# Reshaping a minibinder for a putative tRNA methyltransferase

The target is a putative tRNA (cytidine(34)-2'-O)-methyltransferase from the Terrabacteria group: MPKIILVEPEIPQNTGNIARLTAANQIPLVLLGKLGFSLDDKRVKRAGLDYWPYVNWHHDPDTMTYLKSCNRNNLFFLSTHSTTPYTNAAFTDESMLVLGGESKGLPPHIHEQFKERFITIPMASPHIRSLNLSNATAIVLYEILRQTKHPL

The starting binder has 90 residues: GMTPDEIVEFAEAEPAYYLENGEVLGSSEEVGRILYAMRDASLADFRSDVKRYEETGDESLIDKIINAFLNFLSLYLSDKEVQKIEDAID

The predicted pose of the binder on its target:
């Protein structure tokens, strides 16, 4: 079963939209580290609408312990700093998609520790403006589901 | 913050500017097709909910309109810009 992992998410609407996406696909959501908002935030609740009871999620404040406990070959880190397109990744039912926070992305020590596991969404322009976190998550998740032949 | 009628008026007016003048953030050809499909879905959702609000006055639709509208804007604006707009609505 694929899994979505958010490291230090900051914008409640994005986390709420991603939670809704995970509930719709019946996959787990993991929140790691310090959250930039309370899960009681009105904006998180608005973005999740009536899906929150169906979200399989938990929060672990210890990011590196969690990631180091994972099978490294199952981890895929989405970043604009990689040159490996997400379509080149060989995803499985055990794949874990890791995304960073909206302001700074993934912390540098995660990049250093897991460098070979980093993937990107190719952009037409070299002028950099990051995709919205929930849109980026949806793009890569549906590629994972396409490769593993999960029904949509 | 904005009143329900102000939100609806804003959500109806703003998409025309982005459809005529905006550039969807940084898409490649393949990713661009996906992003344009997401745009069209978000646009359809908030237009449908706006029409229902205008016909019924049902204020329970306002959160759905805000959500669909912000999802449309997320294809053109940075995360921080979208957050500022949501804060101004609230």
């Amino acid at each position: 079963m694929p899994k979505i992992i958010l490291v230090e998410p900051e914008i409640p609407q994005n986390t709420g939209n991603i939670a809704r996406l995970t509930a719709a696909n019946q996959i787990p959501l993991v929140l790691l580290g310090k959250l930039g908002f309370s899960l009681d935030d009105k904006r998180v609740k608005r973005a999740g609408l009536d899906y929150w009871p169906y979200v399989n999620w938990h929060h672990d404040p210890d990011t590196m312990t969690y990631l180091k406990s994972c099978n490294r070959n199952n981890l895929f880190f989405l970043s604009t700093h990689s040159t490996t397109p997400y379509t080149n990744a060989a995803f499985t039912d055990e794949s874990m998609l890791v995304l960073g926070g909206e302001s700074k992305g993934l912390p540098p020590h995660i990049h250093e520790q897991f460098k070979e596991r980093f993937i990107t969404i190719p952009m037409a322009s070299p002028h950099i403006r990051s995709l919205n976190l929930s849109n980026a998550t949806a793009i890569v998740l549906y590629e994972i589901l396409r490769q593993t032949k999960h029904p949509l | 913050g904005m009143t329900p009628d102000e939100i609806v008026e804003f959500a109806e007016a703003e998409p025309a500017y982005y459809l005529e003048n905006g550039e969807v953030l940084g898409s490649s050809e393949e990713v661009g097709r996906i992003l344009y499909a997401m745009r069209d879905a978000s646009l359809a959702d908030f237009r449908s909910d706006v029409k229902r609000y205008e016909e019924t006055g049902d204020e329970s639709l306002i959160d759905k309109i805000i959500n669909a509208f912000l999802n449309f804007l997320s294809l053109y604006l940075s995360d921080k810009e979208v957050q500022k707009i949501e804060d101004a609505i609230d």

The site on the target runs from a basic helix (Lys42, Arg43, Arg46), past Ile11, Gln13 and Glu102, to a loop spanning Ile121 to Asn132 and the helix carrying Asn135 and Ile139. Every structure here is predicted, and every verdict on binding is computed from those structures, not measured. Each trial makes one or more swaps in the parent, the best design so far.

## Around target Gln13 and Arg46

Trial 1 makes Val82Arg in the binder's fourth helix, where valine only grazes target Gln13. Predicted affinity decreases sharply, and no reliable binding pose emerges. A long, charged side chain may not fit where the small valine sits.

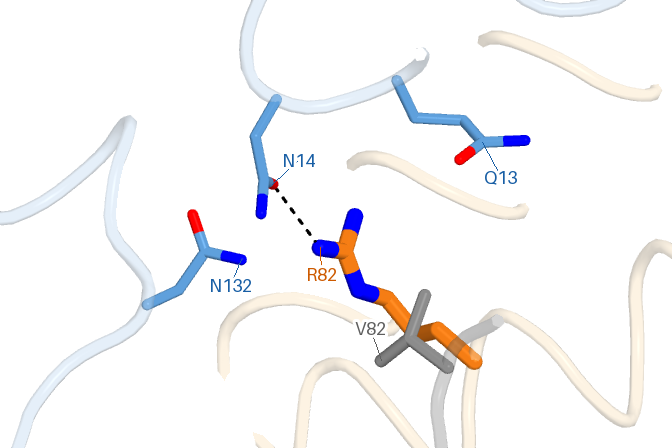
Val82Arg near target Gln13, Asn14 and Asn132, with the old side chain gray, the new one orange and target residues blue. The close-ups each come from a single predicted structure, whose polar contacts are dashed; the text follows the consensus of the predictions, so the two can differ.

Trial 2 combines Met38Gln+Asn67Trp+Asp87Tyr. Met38 rests on target Asn135, Asn67 lies loosely near target Asn17 and Arg20, and Asp87 forms a salt bridge with target Arg43. The set is expected to hurt. Gln38 hydrogen-bonds to Asn135, and Trp67 bonds to Asn17 while covering target Arg20, Ala47 and Leu49. Tyr87 keeps contact with Arg43 but loses the charge pairing, which may outweigh those gains.

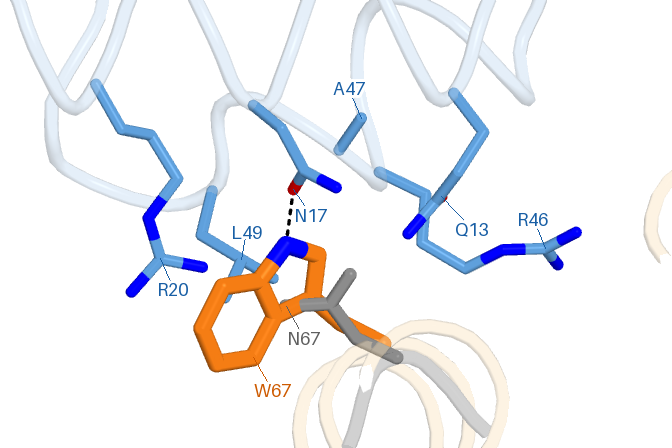
Asn67Trp among target Asn17, Arg20, Ala47 and Leu49.

## The edge of the target's long loop

Trial 3 tests Gly26Asp+Ile34Leu. Gly26, in a binder loop, skims target Met123 and Ala124, while Ile34 in the second helix skims target Tyr86 and Ile139. Predicted affinity is essentially unchanged, so the parent stays. Asp26 gains a backbone-to-backbone hydrogen bond with Ala124 and Leu34 settles against Ile139. Binder Glu30 also ends up near the like-charged target Glu143, a possible offset.

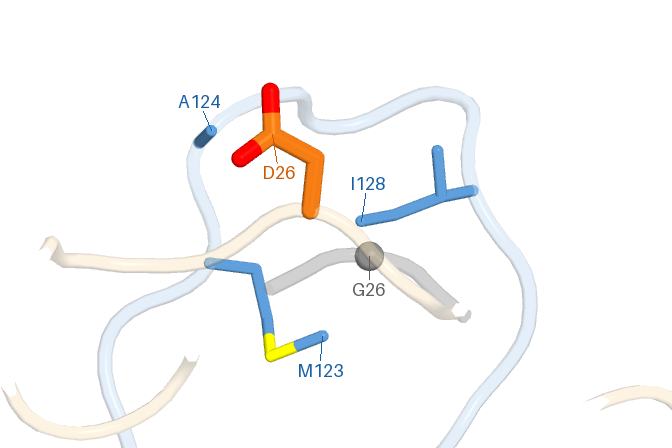
Gly26Asp beside target Met123, Ala124 and Ile128.

Trial 4 is Tyr76Asn, at the end of the third helix, where tyrosine brushes target Arg129. Predicted affinity decreases. Asn76 makes no lasting target contact. Since the ring made little itself, its role may be to support the binder's local shape.

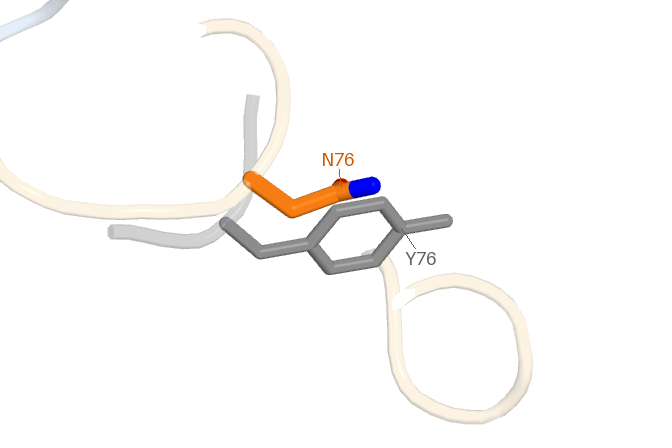
Tyr76Asn, with no target residue close enough to draw.

## Both flanks and the polar center

Trial 5 brings Leu25Met+Ser28Asn+Glu86Gln. Leu25 leans on target Arg129, Ser28 has no regular partner, and Glu86 lies against target Arg43 and Arg46, pairing its charge with the latter. These swaps are expected to hurt. Asn28 reaches target Pro122, but Met25 sits loosely and neutral Gln86 gives up the salt bridge. Either loss could be responsible.

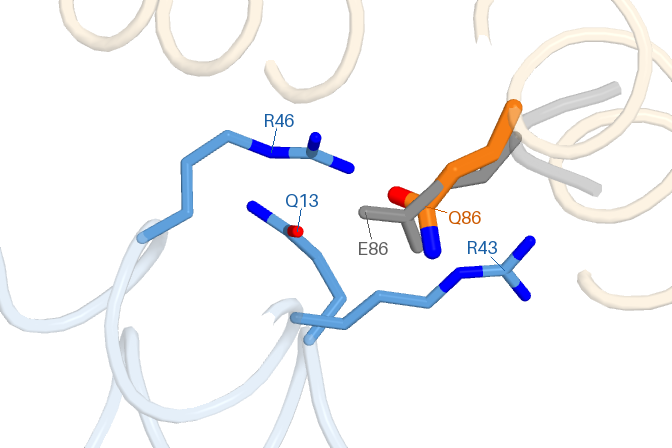
Glu86Gln with target Gln13, Arg43 and Arg46.

Trial 6 introduces Lys64Met+Asn67Met+Asp79Met. Lys64 and Asn67 make only glancing contacts, both near target Leu49. Asp79 touches target Ile11 and Glu102 and hydrogen-bonds to target Asn132. Predicted affinity decreases. All three methionines find surfaces to rest on, but the Asn132 bond disappears, as does binder Asn71's bond to target Gln13. Nonpolar bulk seems a poor substitute for this polar network.

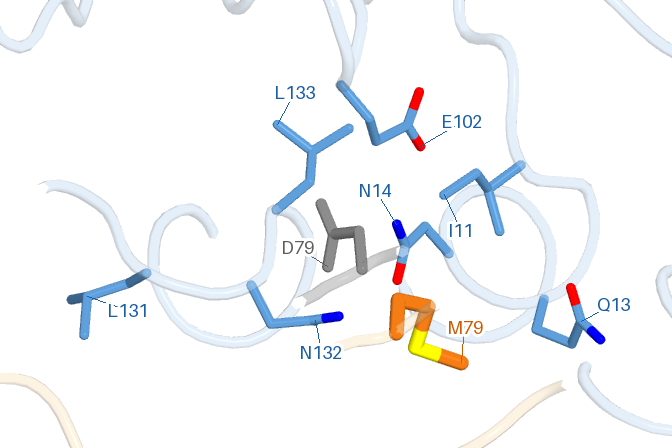
Asp79Met among target Ile11, Gln13, Glu102 and Asn132.

Trial 7 pairs Leu25Pro+Gly26Asp, replacing the leucine against target Arg129 and the glycine near target Ala124. Predicted affinity increases, and this design becomes the parent. Pro25 nestles against target Ile128, Arg129 and Leu131, Asp26 makes its backbone bond to Ala124, and binder Leu75's backbone bonds to Arg129. Proline may stiffen the loop in a matching shape, though neither swap is tested alone.

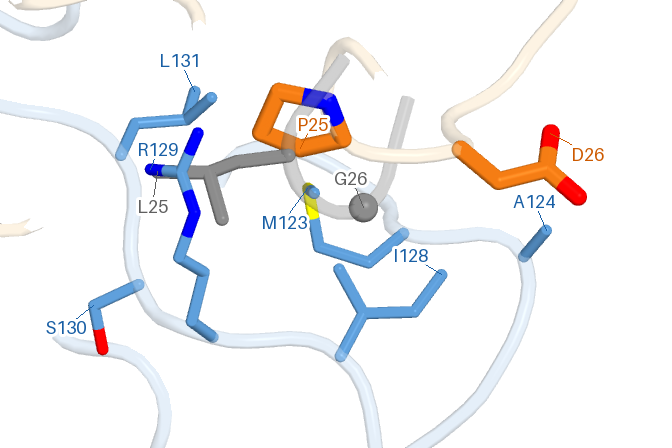
Leu25Pro+Gly26Asp against target Ala124, Ile128, Arg129 and Leu131.

Trial 8 applies Asn71Pro+Tyr76Phe+Glu86Asn. Asn71 hydrogen-bonds to target Gln13 and Asn17, Tyr76's backbone now bonds to target Arg129, and Glu86 bridges to target Arg43 and Arg46. The combination is expected to hurt badly, and the binder cannot be placed with confidence. Proline within the third helix is a natural suspect, but two sets of polar contacts are also removed.

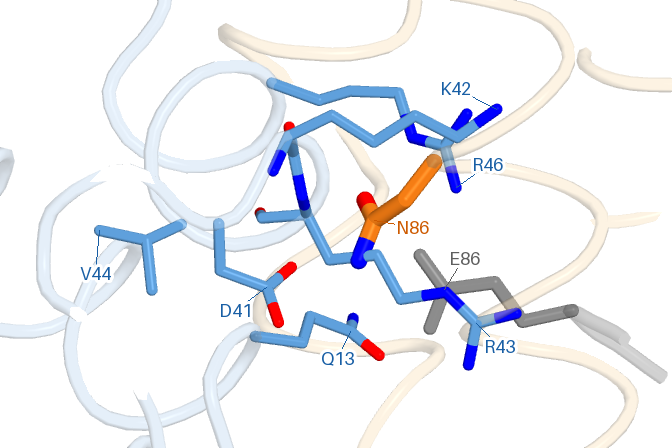
Glu86Asn laid onto the parent's pose, near target Lys42, Arg43 and Arg46.

Trial 9 makes Val31Phe+Asp79Ala+Gln83Phe. Val31 sits against target Tyr86 and Ile121, Asp79 bonds to target Asn132, and both Asp79 and Gln83 touch target Ile11. Predicted affinity decreases steeply, leaving no dependable pose. Crowding by the rings and loss of the aspartate's bond are both plausible causes.

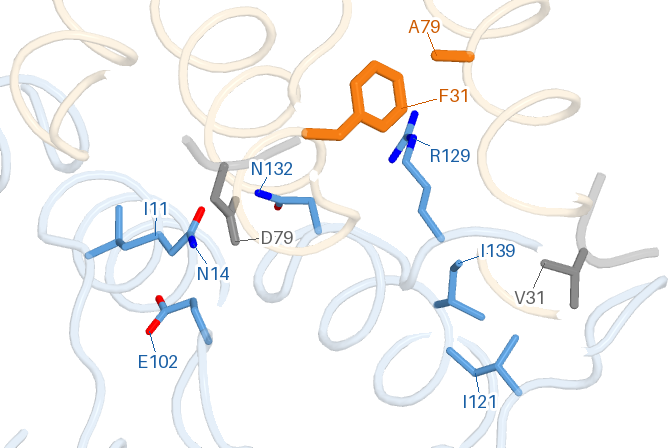
Val31Phe+Asp79Ala laid onto the parent's pose, with target Ile11, Ile121, Asn132 and Ile139.

## Along target Met123, Arg129 and Asn135

Trial 10 tests Ile34Val+Tyr76Gln, where isoleucine now contacts target Ile139 and tyrosine's backbone bonds to target Arg129. The pair is expected to hurt. Val34 hardly reaches Ile139, and although Gln76 keeps its backbone bond, neighboring Leu75 loses its own. Both swaps remove nonpolar bulk, which may loosen the fit.

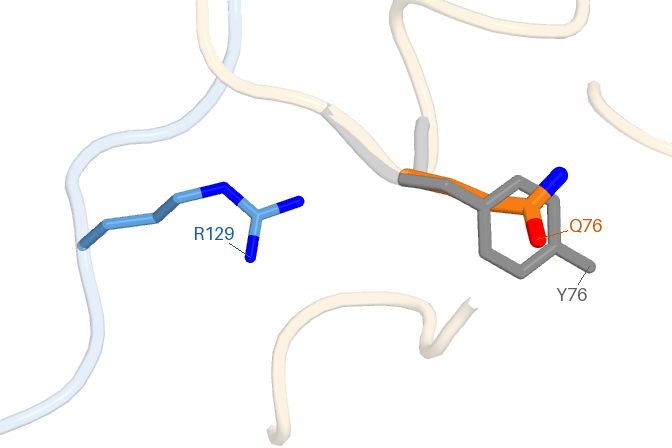
Tyr76Gln beside target Arg129.

Trial 11 combines Ser27Met+Ile66Val+Leu70Phe, whose original residues lie on target Met123, Arg46 and Gln13, respectively. Predicted affinity decreases. Each replacement keeps the same partner, and the small shifts elsewhere do not clearly explain the result.

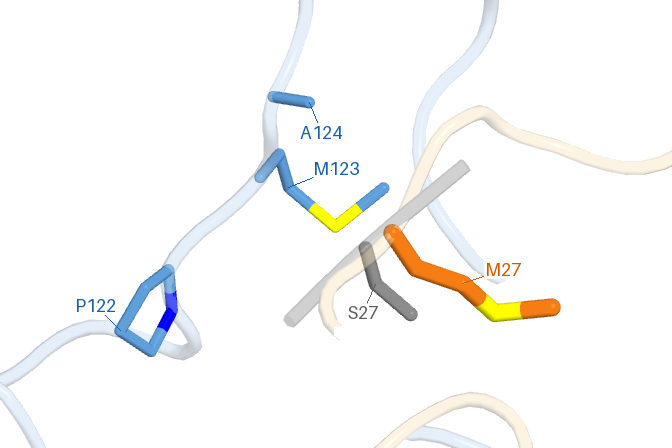
Ser27Met beside target Pro122, Met123 and Ala124.

Trial 12 is Leu75Glu, at a third-helix residue whose backbone bonds to target Arg129. The swap is expected to hurt. Glu75 hydrogen-bonds to target Asn135 instead, and binder Glu86 and Asp90 lose salt bridges to target Arg43. One new bond probably cannot repay the cost of placing a charge in a spot suited to a nonpolar group.

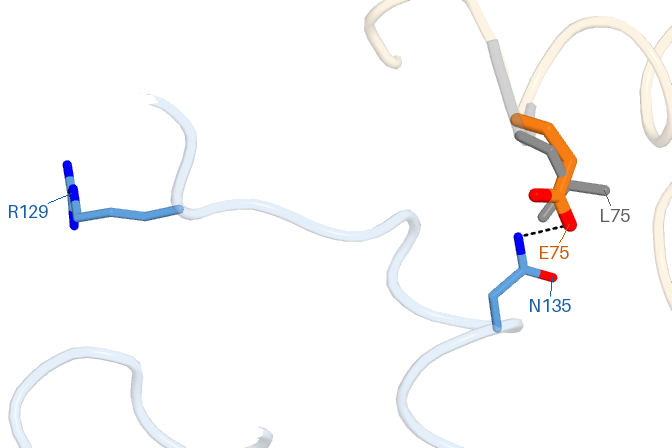
Leu75Glu with target Arg129 and Asn135.

## From target Ile11 across to Ala124

Trial 13 makes Lys80Phe in the fourth helix, where lysine has no consistent target contact. Predicted affinity increases, and the swap is carried forward. Phe80 lies across target Ile11, Glu102 and Ser103. The ring likely buries previously unused surface, enough to outweigh the loss of the Glu86 and Asp90 salt bridges to target Arg43.

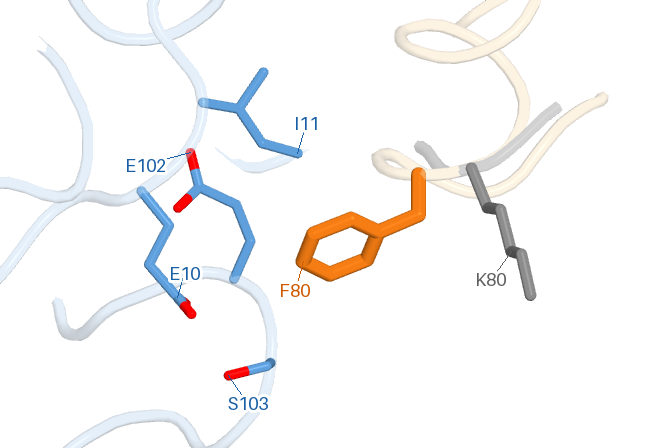
Lys80Phe against target Glu10, Ile11, Glu102 and Ser103.

Trial 14 brings Asp26Glu+Ile34Leu+Leu75Phe. Asp26 holds target Ala124 through its backbone, while in this parent Ile34 only skirts target Tyr86 and Ile139, and Leu75 skirts target Asn135. Together they are expected to help, and all three join the parent. Glu26 and Leu34 keep much the same contacts. Phe75 presses on Asn135 and restores the backbone bond to target Arg129, and binder Met38 reaches Ile139. The ring is a plausible contributor, but its effect is not isolated.

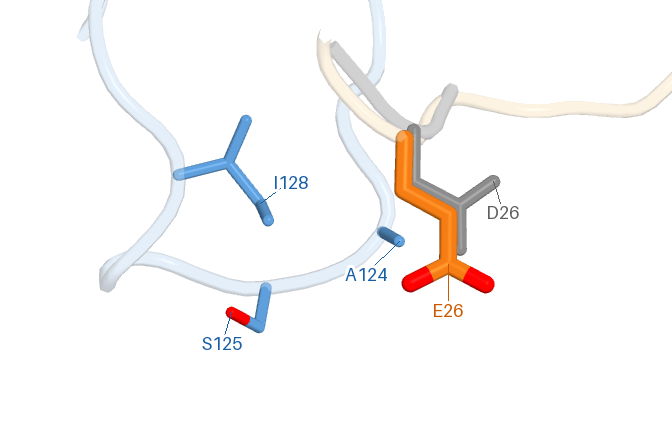
Asp26Glu beside target Ala124, Ser125 and Ile128.

## Charge and shape near target Arg129

Trial 15 tests Tyr76Arg, at the tyrosine whose backbone bonds to target Arg129. Predicted affinity decreases by a wide margin. That bond survives, but two positive charges now sit close together, and binder Pro25 and Phe75 lose their holds on Arg129. Repulsion probably compounds the loss of the ring.

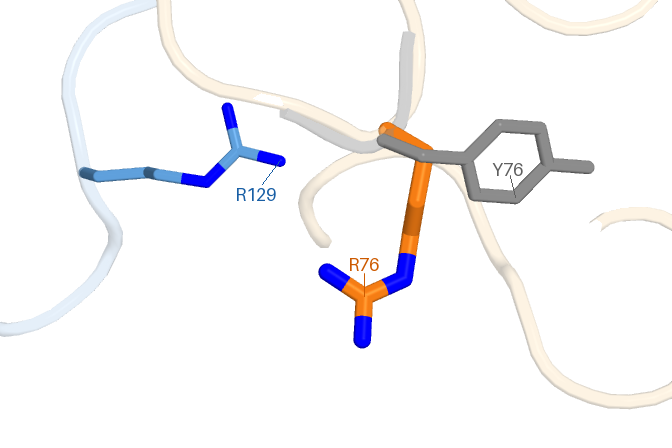
Tyr76Arg next to target Arg129.

Trial 16 pairs Pro25Asp+Gln83Asp. Pro25 rests on target Arg129 and Leu131, and Gln83 on target Ile11. The change is expected to hurt. Asp25 forms a salt bridge with Arg129 and Asp83 with target Arg43, yet binder Glu26 fits less closely on target Ala124 and Met38 leaves target Ile139. Loop shape may count for more than added charge pairs.

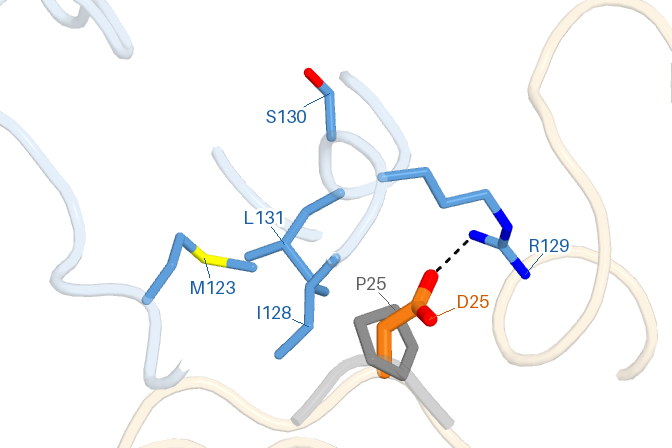
Pro25Asp with target Met123, Ile128, Arg129 and Leu131.

Trial 17 is Leu77Ile, in the turn between the third and fourth helices, just within reach of target Arg129. Predicted affinity holds steady, and the swap is not kept. Isoleucine makes the same faint contact, as might be expected of a similar side chain at the margin.

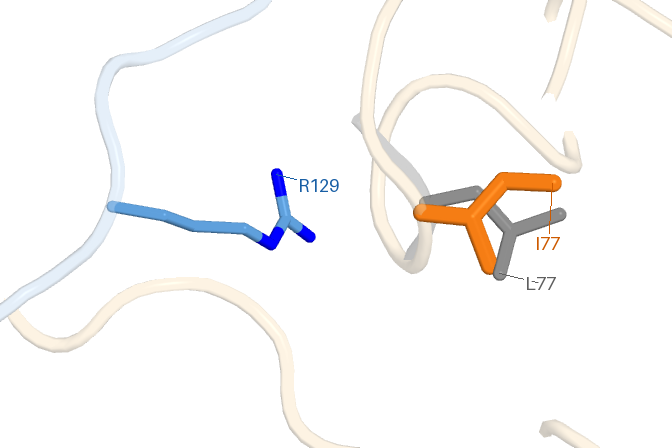
Leu77Ile near target Arg129.

Trial 18 applies Glu26Lys+Ser27Gln, where the loop meets target Ala124 and Met123. Predicted affinity decreases. Gln27 still touches Met123 and Lys26 keeps the backbone bond, but Lys26 no longer lies snugly on Ala124 and binder Met38 loses target Ile139. Either the charge reversal or the larger residue at 27 may disturb the fit.

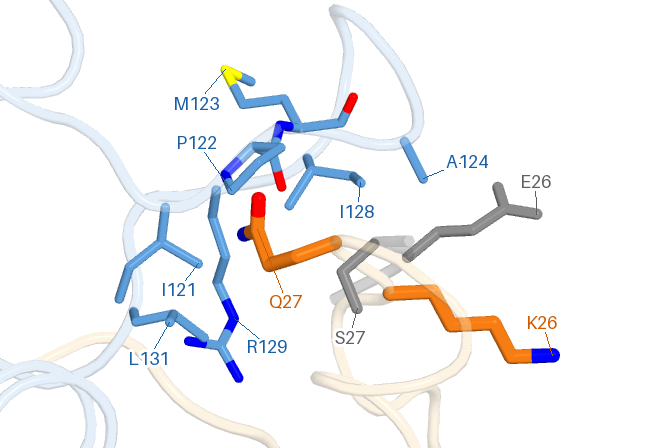
Glu26Lys+Ser27Gln along target Pro122, Met123, Ala124 and Ile128.

## What the target asks of a binder

The best design comes from trial 14 and carries Leu25Pro+Gly26Glu+Ile34Leu+Leu75Phe+Lys80Phe. Its predicted affinity is far above the start's, and its modelled interface is confident: GMTPDEIVEFAEAEPAYYLENGEVPESSEEVGRLLYAMRDASLADFRSDVKRYEETGDESLIDKIINAFLNFLSFYLSDFEVQKIEDAID

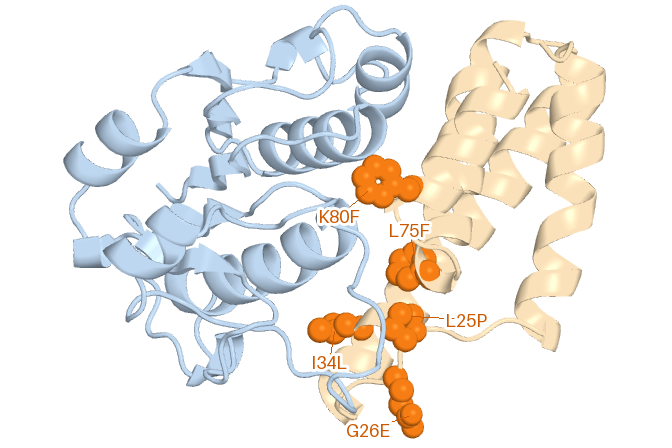
The final complex, with the target pale blue, the binder pale orange and side chains that differ from the start as orange spheres.

The predictions favor a binder loop that follows the target's backbone, with Pro25 on target Arg129 and Leu131, an acidic residue at 26 beside target Ala124, and a small Ser27. Nonpolar binder residues Val31, Leu35 and Met38 cover target Ile121 and Ile139. Rings suit binder position 80 over target Ile11, position 76 by target Arg129 and, less certainly, position 75 against target Asn135.

The center favors polar side chains: binder Asn71, Ser74 and Asp79 bond to target Gln13, Asn17, Asn135, Asn14 and Asn132. Acidic binder residues Asp63, Glu86, Asp87 and Asp90 complement target Lys42, Arg43 and Arg46. Much of the support for these two groups comes from their contacts and from combined swaps.

The predictions argue against arginine at binder positions 76 and 82, glutamate at 75, and small polar replacements for Tyr76. They also caution against trading existing polar contacts for bulk, or adding salt bridges at the expense of loop fit.